A binder for V-type ATP synthase subunit F from Bacillota faces a mixed chemical problem. It must cover nonpolar side chains spread over helices, strands and loops, while accommodating the charges and backbone groups among them that would otherwise interact with water.

Target sequence: MYKIGVIGDKDSILGFKALGLSVFPVTQPSEAEKILHQLTQDRYAVIYITEQVAKDIVSSIEQYKDNKIPAIIPIPGNRGTLGIGMQNIKKSVERAVGADILFRDE

Starting minibinder, 94 residues: DTPADKKMNQNINDGGTAITLLFMKSVLLVGMVDDKEAKKLHKKIVKLLKQAIKQLIKYVEKGDEKYFRRFKKPIVKAYKTLVKLDKLVKKLLS

Computed backbone of the complex, before any changes:
């Protein structure tokens, strides 16, 4: 069965354990690259990487861009979410699900 | 890269961003108060996000759009629950 993994700074990602995600805290780009390559050899459907870490390992991420599995996707980290308002979250949800679905039951 | 592959990658990206923002905002809000109802709303958001994640994994594994349609429902419910949590926290801090 496939899993979802998350690579990033500890403060951004440790809580994702509560969602059943495999979390891999890192402090340096070389550490993130090693973990990324290891996870691509395991049964991960998606590997999320916080944007702050992802920007420092772009060439390693690019190495896997043509793979269907795992999908390697940047996500916002803690610093990118501290100022996030409810309108920004609404727009993100609308993008994922469609605006008409979001308002159908209201 | 087919049109279907590009759509799936966009869906995985948008879905992951939505999960991240919903979860992180919920954690922030529930942490701003010491309140039993706020904790219940947060737990409901977590449960819904776990349901969405199960469907997202199946979507990537199987490539069938039905799993992404199943992903959307718990995401919408999690957002609506987050709106309730936001309102509650604002009331408690006012």
């Amino acid at each position: 069965m496939y899993k979802i993994g998350v690579i990033g700074d500890k403060d951004s990602i440790l809580g994702f354990k509560a969602l059943g995600l495999s979390v891999f805290p890192v402090t340096q780009p070389s550490e993130a690259e090693k973990i990324l390559h290891q996870l691509t050899q395991d049964r991960y459907a998606v590997i999320y990487i916080t944007e702050q870490v992802a920007k420092d390992i772009v060439s390693s991420i690019e190495q896997y861009k043509d793979n269907k599995i795992p999908a390697i996707i940047p996500i916002p980290g803690n610093r990118g979410t501290l100022g996030i308002g409810m309108q920004n979250i609404k727009k993100s949800v609308e993008r994922a699900v469609g605006a008409d679905i979001l308002f159908r039951d209201e | 890269d087919t049109p279907a592959d590009k759509k799936m990658n966009q869906n995985i990206n948008d879905g992951g961003t939505a999960i991240t923002l919903l979860f992180m905002k919920s954690v922030l809000l529930v942490g701003m108060v010491d309140d039993k109802e706020a904790k219940k709303l947060h737990k409901k958001i977590v449960k819904l996000l776990k349901q969405a994640i199960k469907q997202l994994i199946k979507y990537v594994e199987k490539g069938d759009e039905k799993y992404f349609r199943r992903f959307k429902k718990p995401i919408v419910k999690a957002y609506k629950t987050l709106v309730k949590l936001d309102k509650l926290v604002k009331k408690l801090l006012s």

Every structure here is computed, and every binding outcome is inferred from those predictions rather than measured. Each trial makes one substitution in the parent sequence, meaning the best binder design so far.

## Trial 1: D14→K

Q: Is the D14→K variant predicted to bind the target worse?

A: No, about equally, so the parent sequence stays. In binder helix 1, aspartate and lysine both lie against target R95 and A96. Reversing a charge beside arginine might seem costly, but the result suggests that charge matters little here.

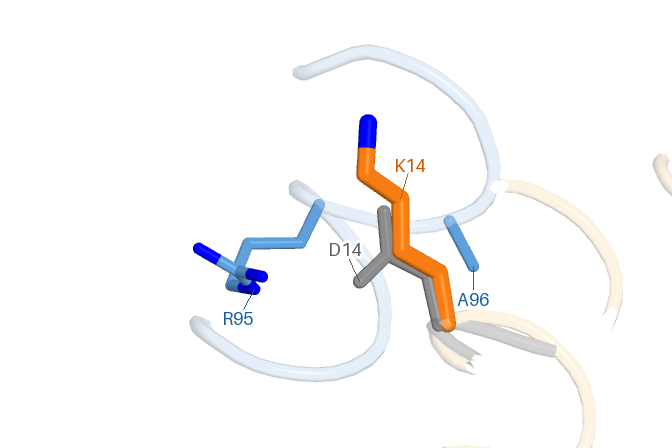
D14→K beside target R95 and A96, with the old side chain gray, the new one orange and target residues blue. These views use one predicted model apiece and draw its polar contacts as dashes; some don't hold up in repeat predictions, and the text doesn't count them.

## Trial 2: A18→I

Q: Would A18→I give a better predicted binder?

A: No, an equivalent one, and alanine stays. Alanine in helix 1 touches target V93, while isoleucine also reaches S92 and A96. Among other shifts, binder L22 loses contact with target I89 and V93, so gains and losses may cancel.

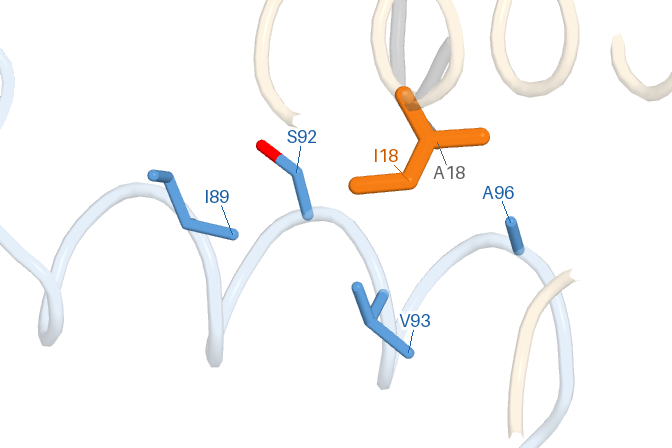
A18→I with target I89, S92, V93 and A96.

## Trial 3: I12→L

Q: Does I12→L lose or gain predicted affinity?

A: It gains, and this variant becomes the parent sequence. The helix 1 residue keeps its contact with target V46 and its backbone hydrogen bond to Y48, but trades A71 for I73. Nearby, binder N9 meets target I73, and binder N13 hydrogen-bonds to the backbone of target P74, though some contacts elsewhere disappear. Leucine branches farther from the backbone than isoleucine, which may help the helix settle against the target's strands.

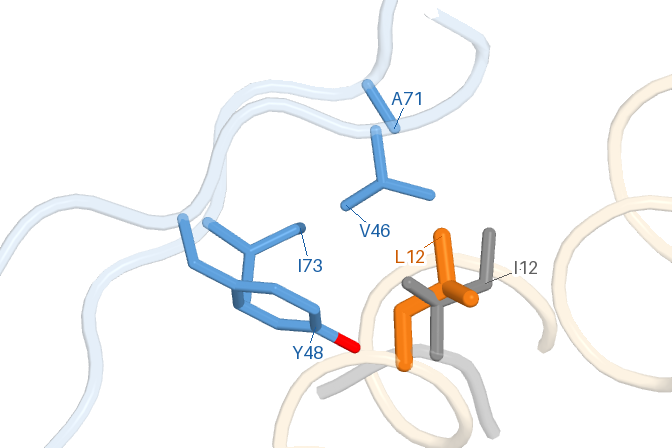
I12→L with target V46, Y48, A71 and I73.

## Trial 4: V83→W

Q: What is the computed binding outcome of V83→W?

A: No meaningful shift, so valine remains. Both residues rest on target M86 from helix 3. The much larger indole ring finds no additional partner, which may be why its bulk brings no benefit.

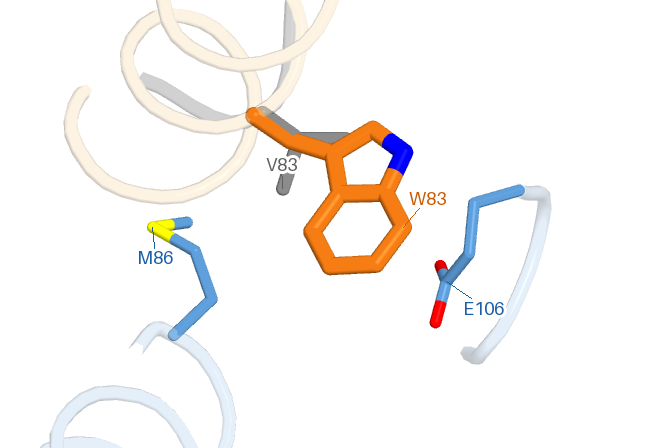
V83→W with target M86 and E106.

## Trial 5: K72→M

Q: In choosing what to keep, should we expect K72→M to bind worse?

A: No, about the same as the parent sequence, which stands. Methionine touches target V97 from helix 3, just as lysine does. That contact probably relies on lysine's hydrocarbon stem, which methionine can mimic without the charge.

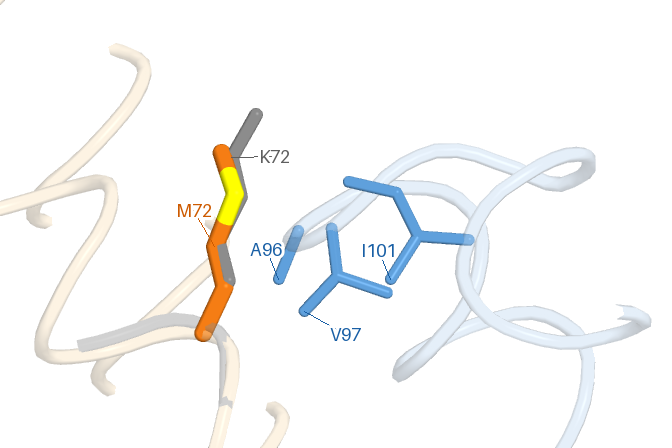
K72→M near target A96, V97 and I101.

## Trial 6: N13→L

Q: How does N13→L compare with the parent sequence in modelled affinity?

A: It matches closely and is set aside. Leucine preserves this helix 1 contact with target I73 but cannot make asparagine's hydrogen bond to the P74 backbone. That bond appears dispensable, or nonpolar contact makes up for it.

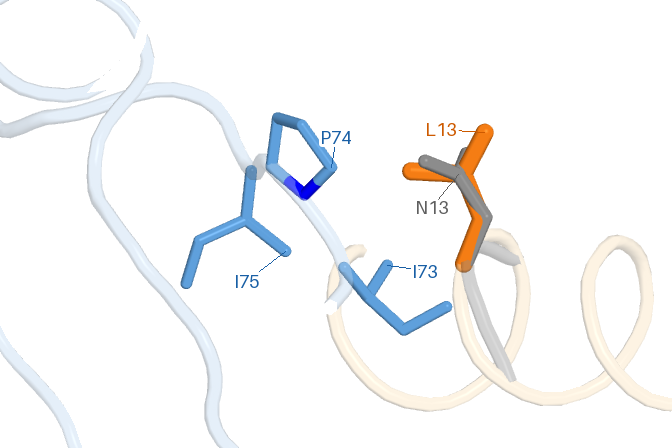
N13→L alongside target I73, P74 and I75.

## Trial 7: V76→A

Q: Is V76→A expected to weaken binding?

A: No, predicted binding is about equal, and valine stays. Valine in helix 3 sits against target V97 and L102, whereas alanine only grazes I101 and L102. The valine contacts apparently contribute little.

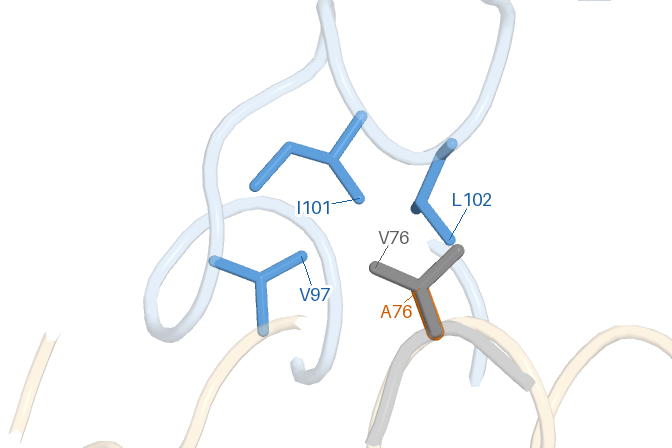
V76→A with target V97, I101 and L102.

## Trial 8: V76→F

Q: Would choosing V76→F give a better binder?

A: No, it is predicted to be equivalent and is not adopted. Phenylalanine keeps the contact with target L102 but gives up V97. Enlarging this side chain seems to matter as little as shrinking it.

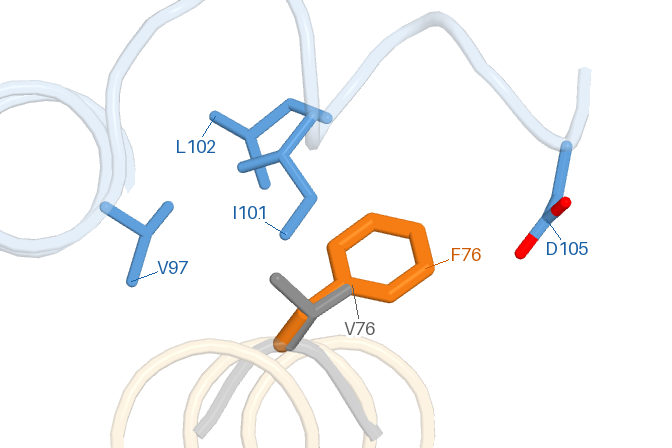
V76→F with target V97, I101, L102 and D105.

## Trial 9: K25→R

Q: Does K25→R lose or gain affinity?

A: Neither, by prediction, so lysine remains. From helix 1, lysine lies along target M86 and I89 and hydrogen-bonds to the backbone of I84. Arginine retains only the I89 contact, suggesting that the others are not essential when a long side chain fills the position.

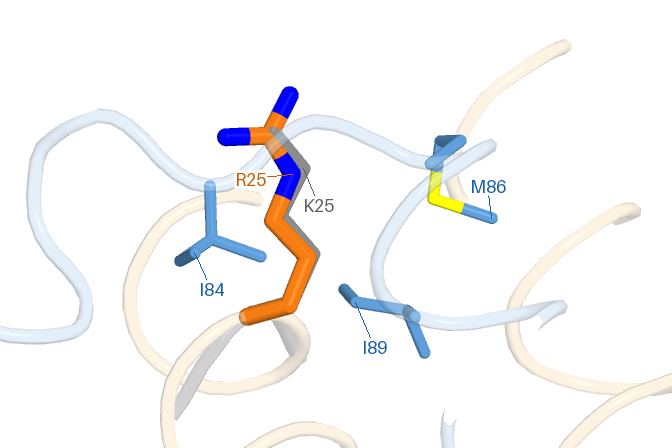
K25→R beside target I84, M86 and I89.

## Trial 10: V76→W

Q: What does V76→W do to predicted binding?

A: There is no meaningful shift, and the parent sequence stands. Tryptophan keeps target L102 and exchanges V97 for V93. Binder K72 gains a hydrogen bond to the target V97 backbone, while binder Y79 loses target L102. Position 76 appears to accept nonpolar side chains of very different sizes.

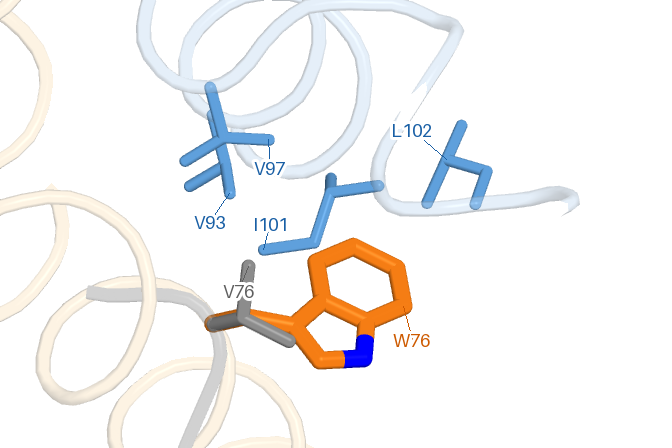
V76→W with target V93, V97, I101 and L102.

## Trial 11: D14→N

Q: Should we expect D14→N to bind worse than the parent sequence?

A: No, about the same, so aspartate is kept. Asparagine stays against target R95 and A96 and adds a hydrogen bond to the R95 backbone. Negative, positive and neutral residues all fare alike here, perhaps because water competes for these polar groups.

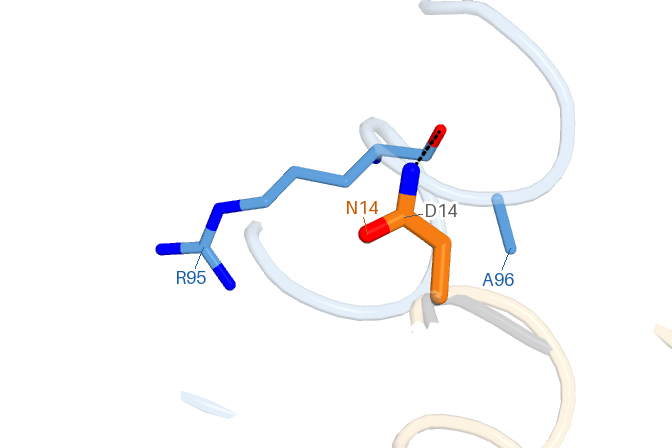
D14→N beside target R95 and A96.

## Trial 12: N9→Q

Q: How does the predicted affinity of N9→Q compare with that of the parent sequence?

A: The two are close, and asparagine remains. Asparagine in helix 1 rests on target I73, while the longer glutamine only brushes it. This contact seems to carry little weight.

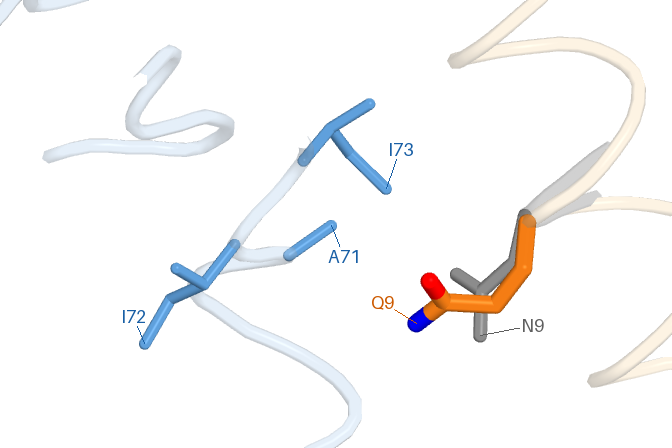
N9→Q near target A71, I72 and I73.

## Trial 13: Y79→F

Q: Is Y79→F predicted to bind the target worse?

A: No, about equally, and tyrosine stays. Both rings reach from helix 3 to target I89, K90, V93 and L102. The aromatic ring probably does the work, since removing the hydroxyl preserves those contacts.

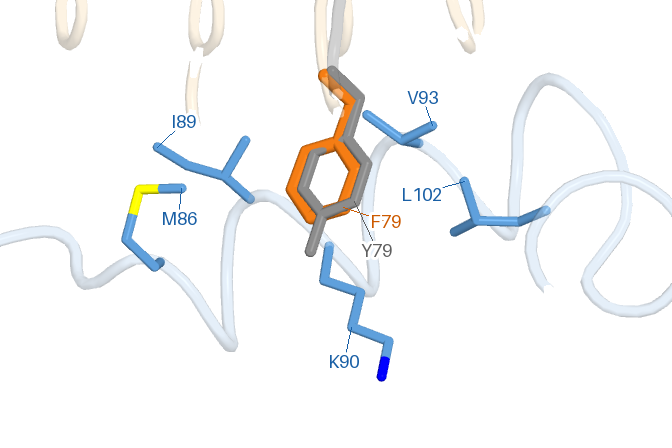
Y79→F with target M86, I89, K90, V93 and L102.

## Trial 14: K25→G

Q: Would K25→G give a better predicted binder?

A: No, a worse one, so lysine is retained. Glycine loses the hydrogen bond to target I84 and the contact with M86, and scarcely reaches I89. Because arginine is tolerated with only the I89 contact, the likelier causes are lost cover over I89 and glycine's tendency to destabilize a helix.

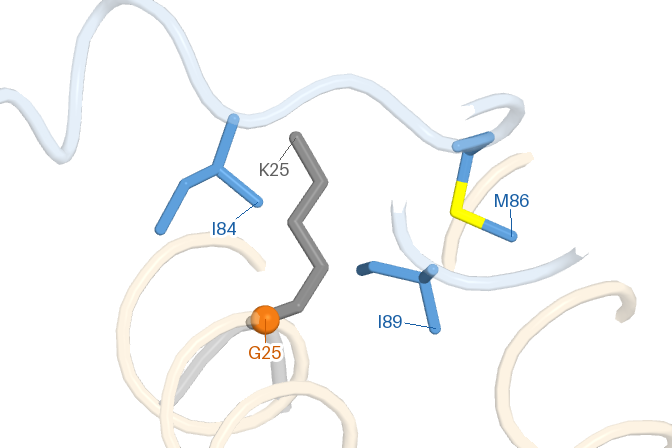
K25→G beside target I84, M86 and I89.

## Trial 15: T20→A

Q: Does T20→A lose or gain computed affinity?

A: It gains, and joins I12→L in the parent sequence. Threonine in helix 1 touches target F16, while alanine touches both F16 and Y48. A small, helix-favoring side chain without a hydroxyl may fit these aromatic rings more closely.

Contacts also shift along the helix. Binder D5 and M8 now lean on target K68, and binder N9 leaves target I73 and hydrogen-bonds to the N67 backbone. Binder L12 loses its contact with target V46 and its hydrogen bond to Y48. The benefit may therefore come partly from a reseating of the helix.

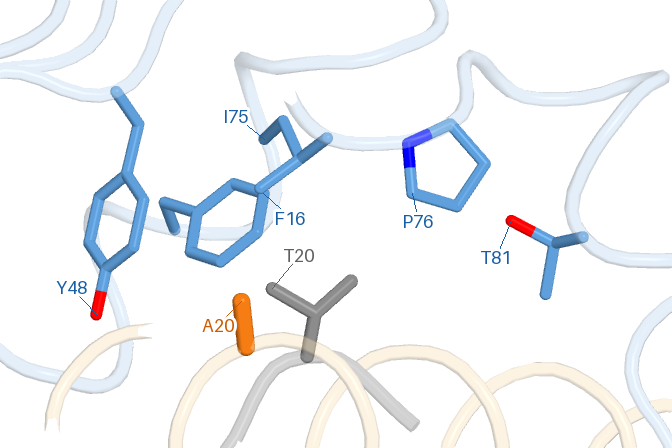
T20→A with target F16, Y48, I75, P76 and T81.

## Trial 16: N13→Q

Q: What is the modelled binding outcome of N13→Q?

A: No appreciable change, so asparagine stays. In the current parent sequence it only skims target A71, I72 and I73. Glutamine reaches A71 and hydrogen-bonds to the I72 backbone, but the cost of ordering and desolvating a longer polar side chain may offset those contacts.

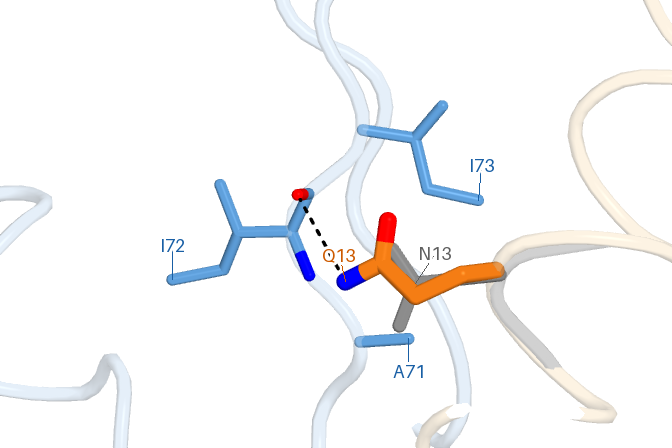
N13→Q alongside target A71, I72 and I73.

## Trial 17: L82→I

Q: When deciding on L82→I, should we expect weaker binding?

A: No, the prediction is much the same, and leucine is kept. Leucine in helix 3 sits against target M86 and I89, which isoleucine hardly reaches. Binder L21 and K25 gain packing against target I84, possibly compensating.

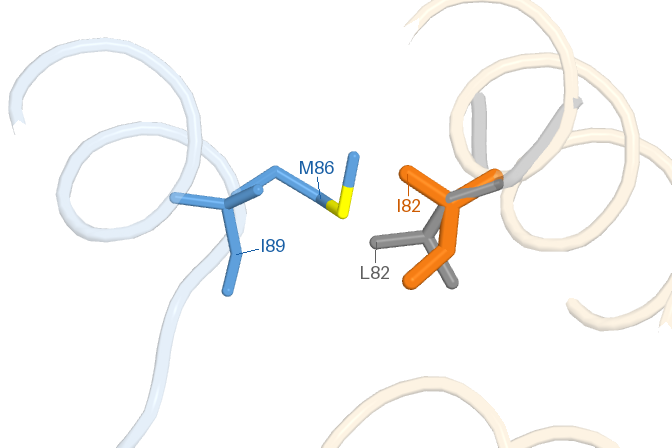
L82→I beside target M86 and I89.

## Trial 18: D1→S

Q: How does D1→S compare with the parent sequence in predicted affinity?

A: It is a close match and is not carried forward. Aspartate in the binder's terminal loop has no persistent target contact, and serine makes only glancing contact with target D66. The position is probably too peripheral to matter much.

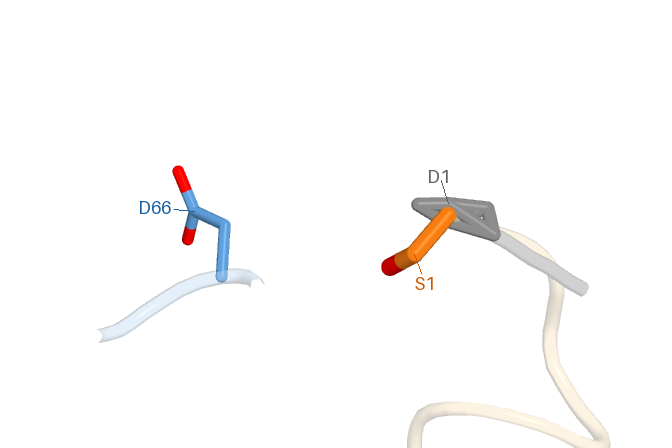
D1→S near target D66.

## The overall best design

The best design carries I12→L and T20→A. It is predicted to bind far better than the starting design, and its interface is modelled with confidence.

Final sequence: DTPADKKMNQNLNDGGTAIALLFMKSVLLVGMVDDKEAKKLHKKIVKLLKQAIKQLIKYVEKGDEKYFRRFKKPIVKAYKTLVKLDKLVKKLLS

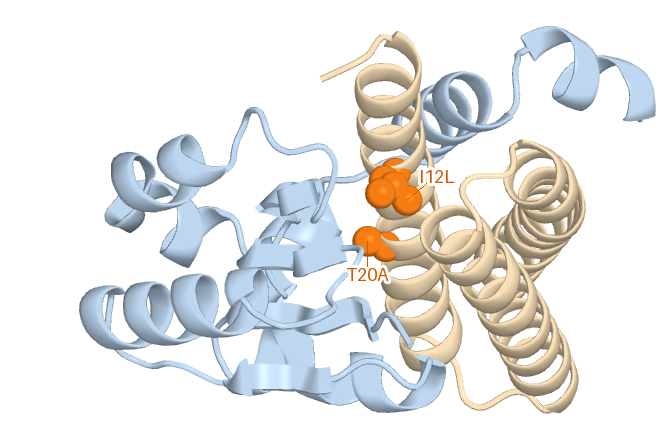
The final complex, with the target pale blue, the binder pale orange and the substituted side chains L12 and A20 as orange spheres.

For this target, the predictions favor a closely fitted helix 1: leucine over isoleucine at binder position 12, finally resting on target A71; alanine over threonine at 20, against target F16 and Y48; and a long side chain, lysine or arginine, at 25 over target I89.

Nonpolar contacts make up much of the remaining modelled interface. Binder F23, M24, L49 and I53 together cover target F16 and L19, although no trial tests them. In helix 3, either tyrosine or phenylalanine serves at 79, and leucine or isoleucine at 82.

The predictions argue against glycine at binder position 25. They show no reward for extra bulk at 18, 76 or 83, for the charge changes tried at 1, 14 and 72, or for added hydrogen bonds at 13 and 14. What they favor is side-chain shape that suits helix 1 to the target's nonpolar surface.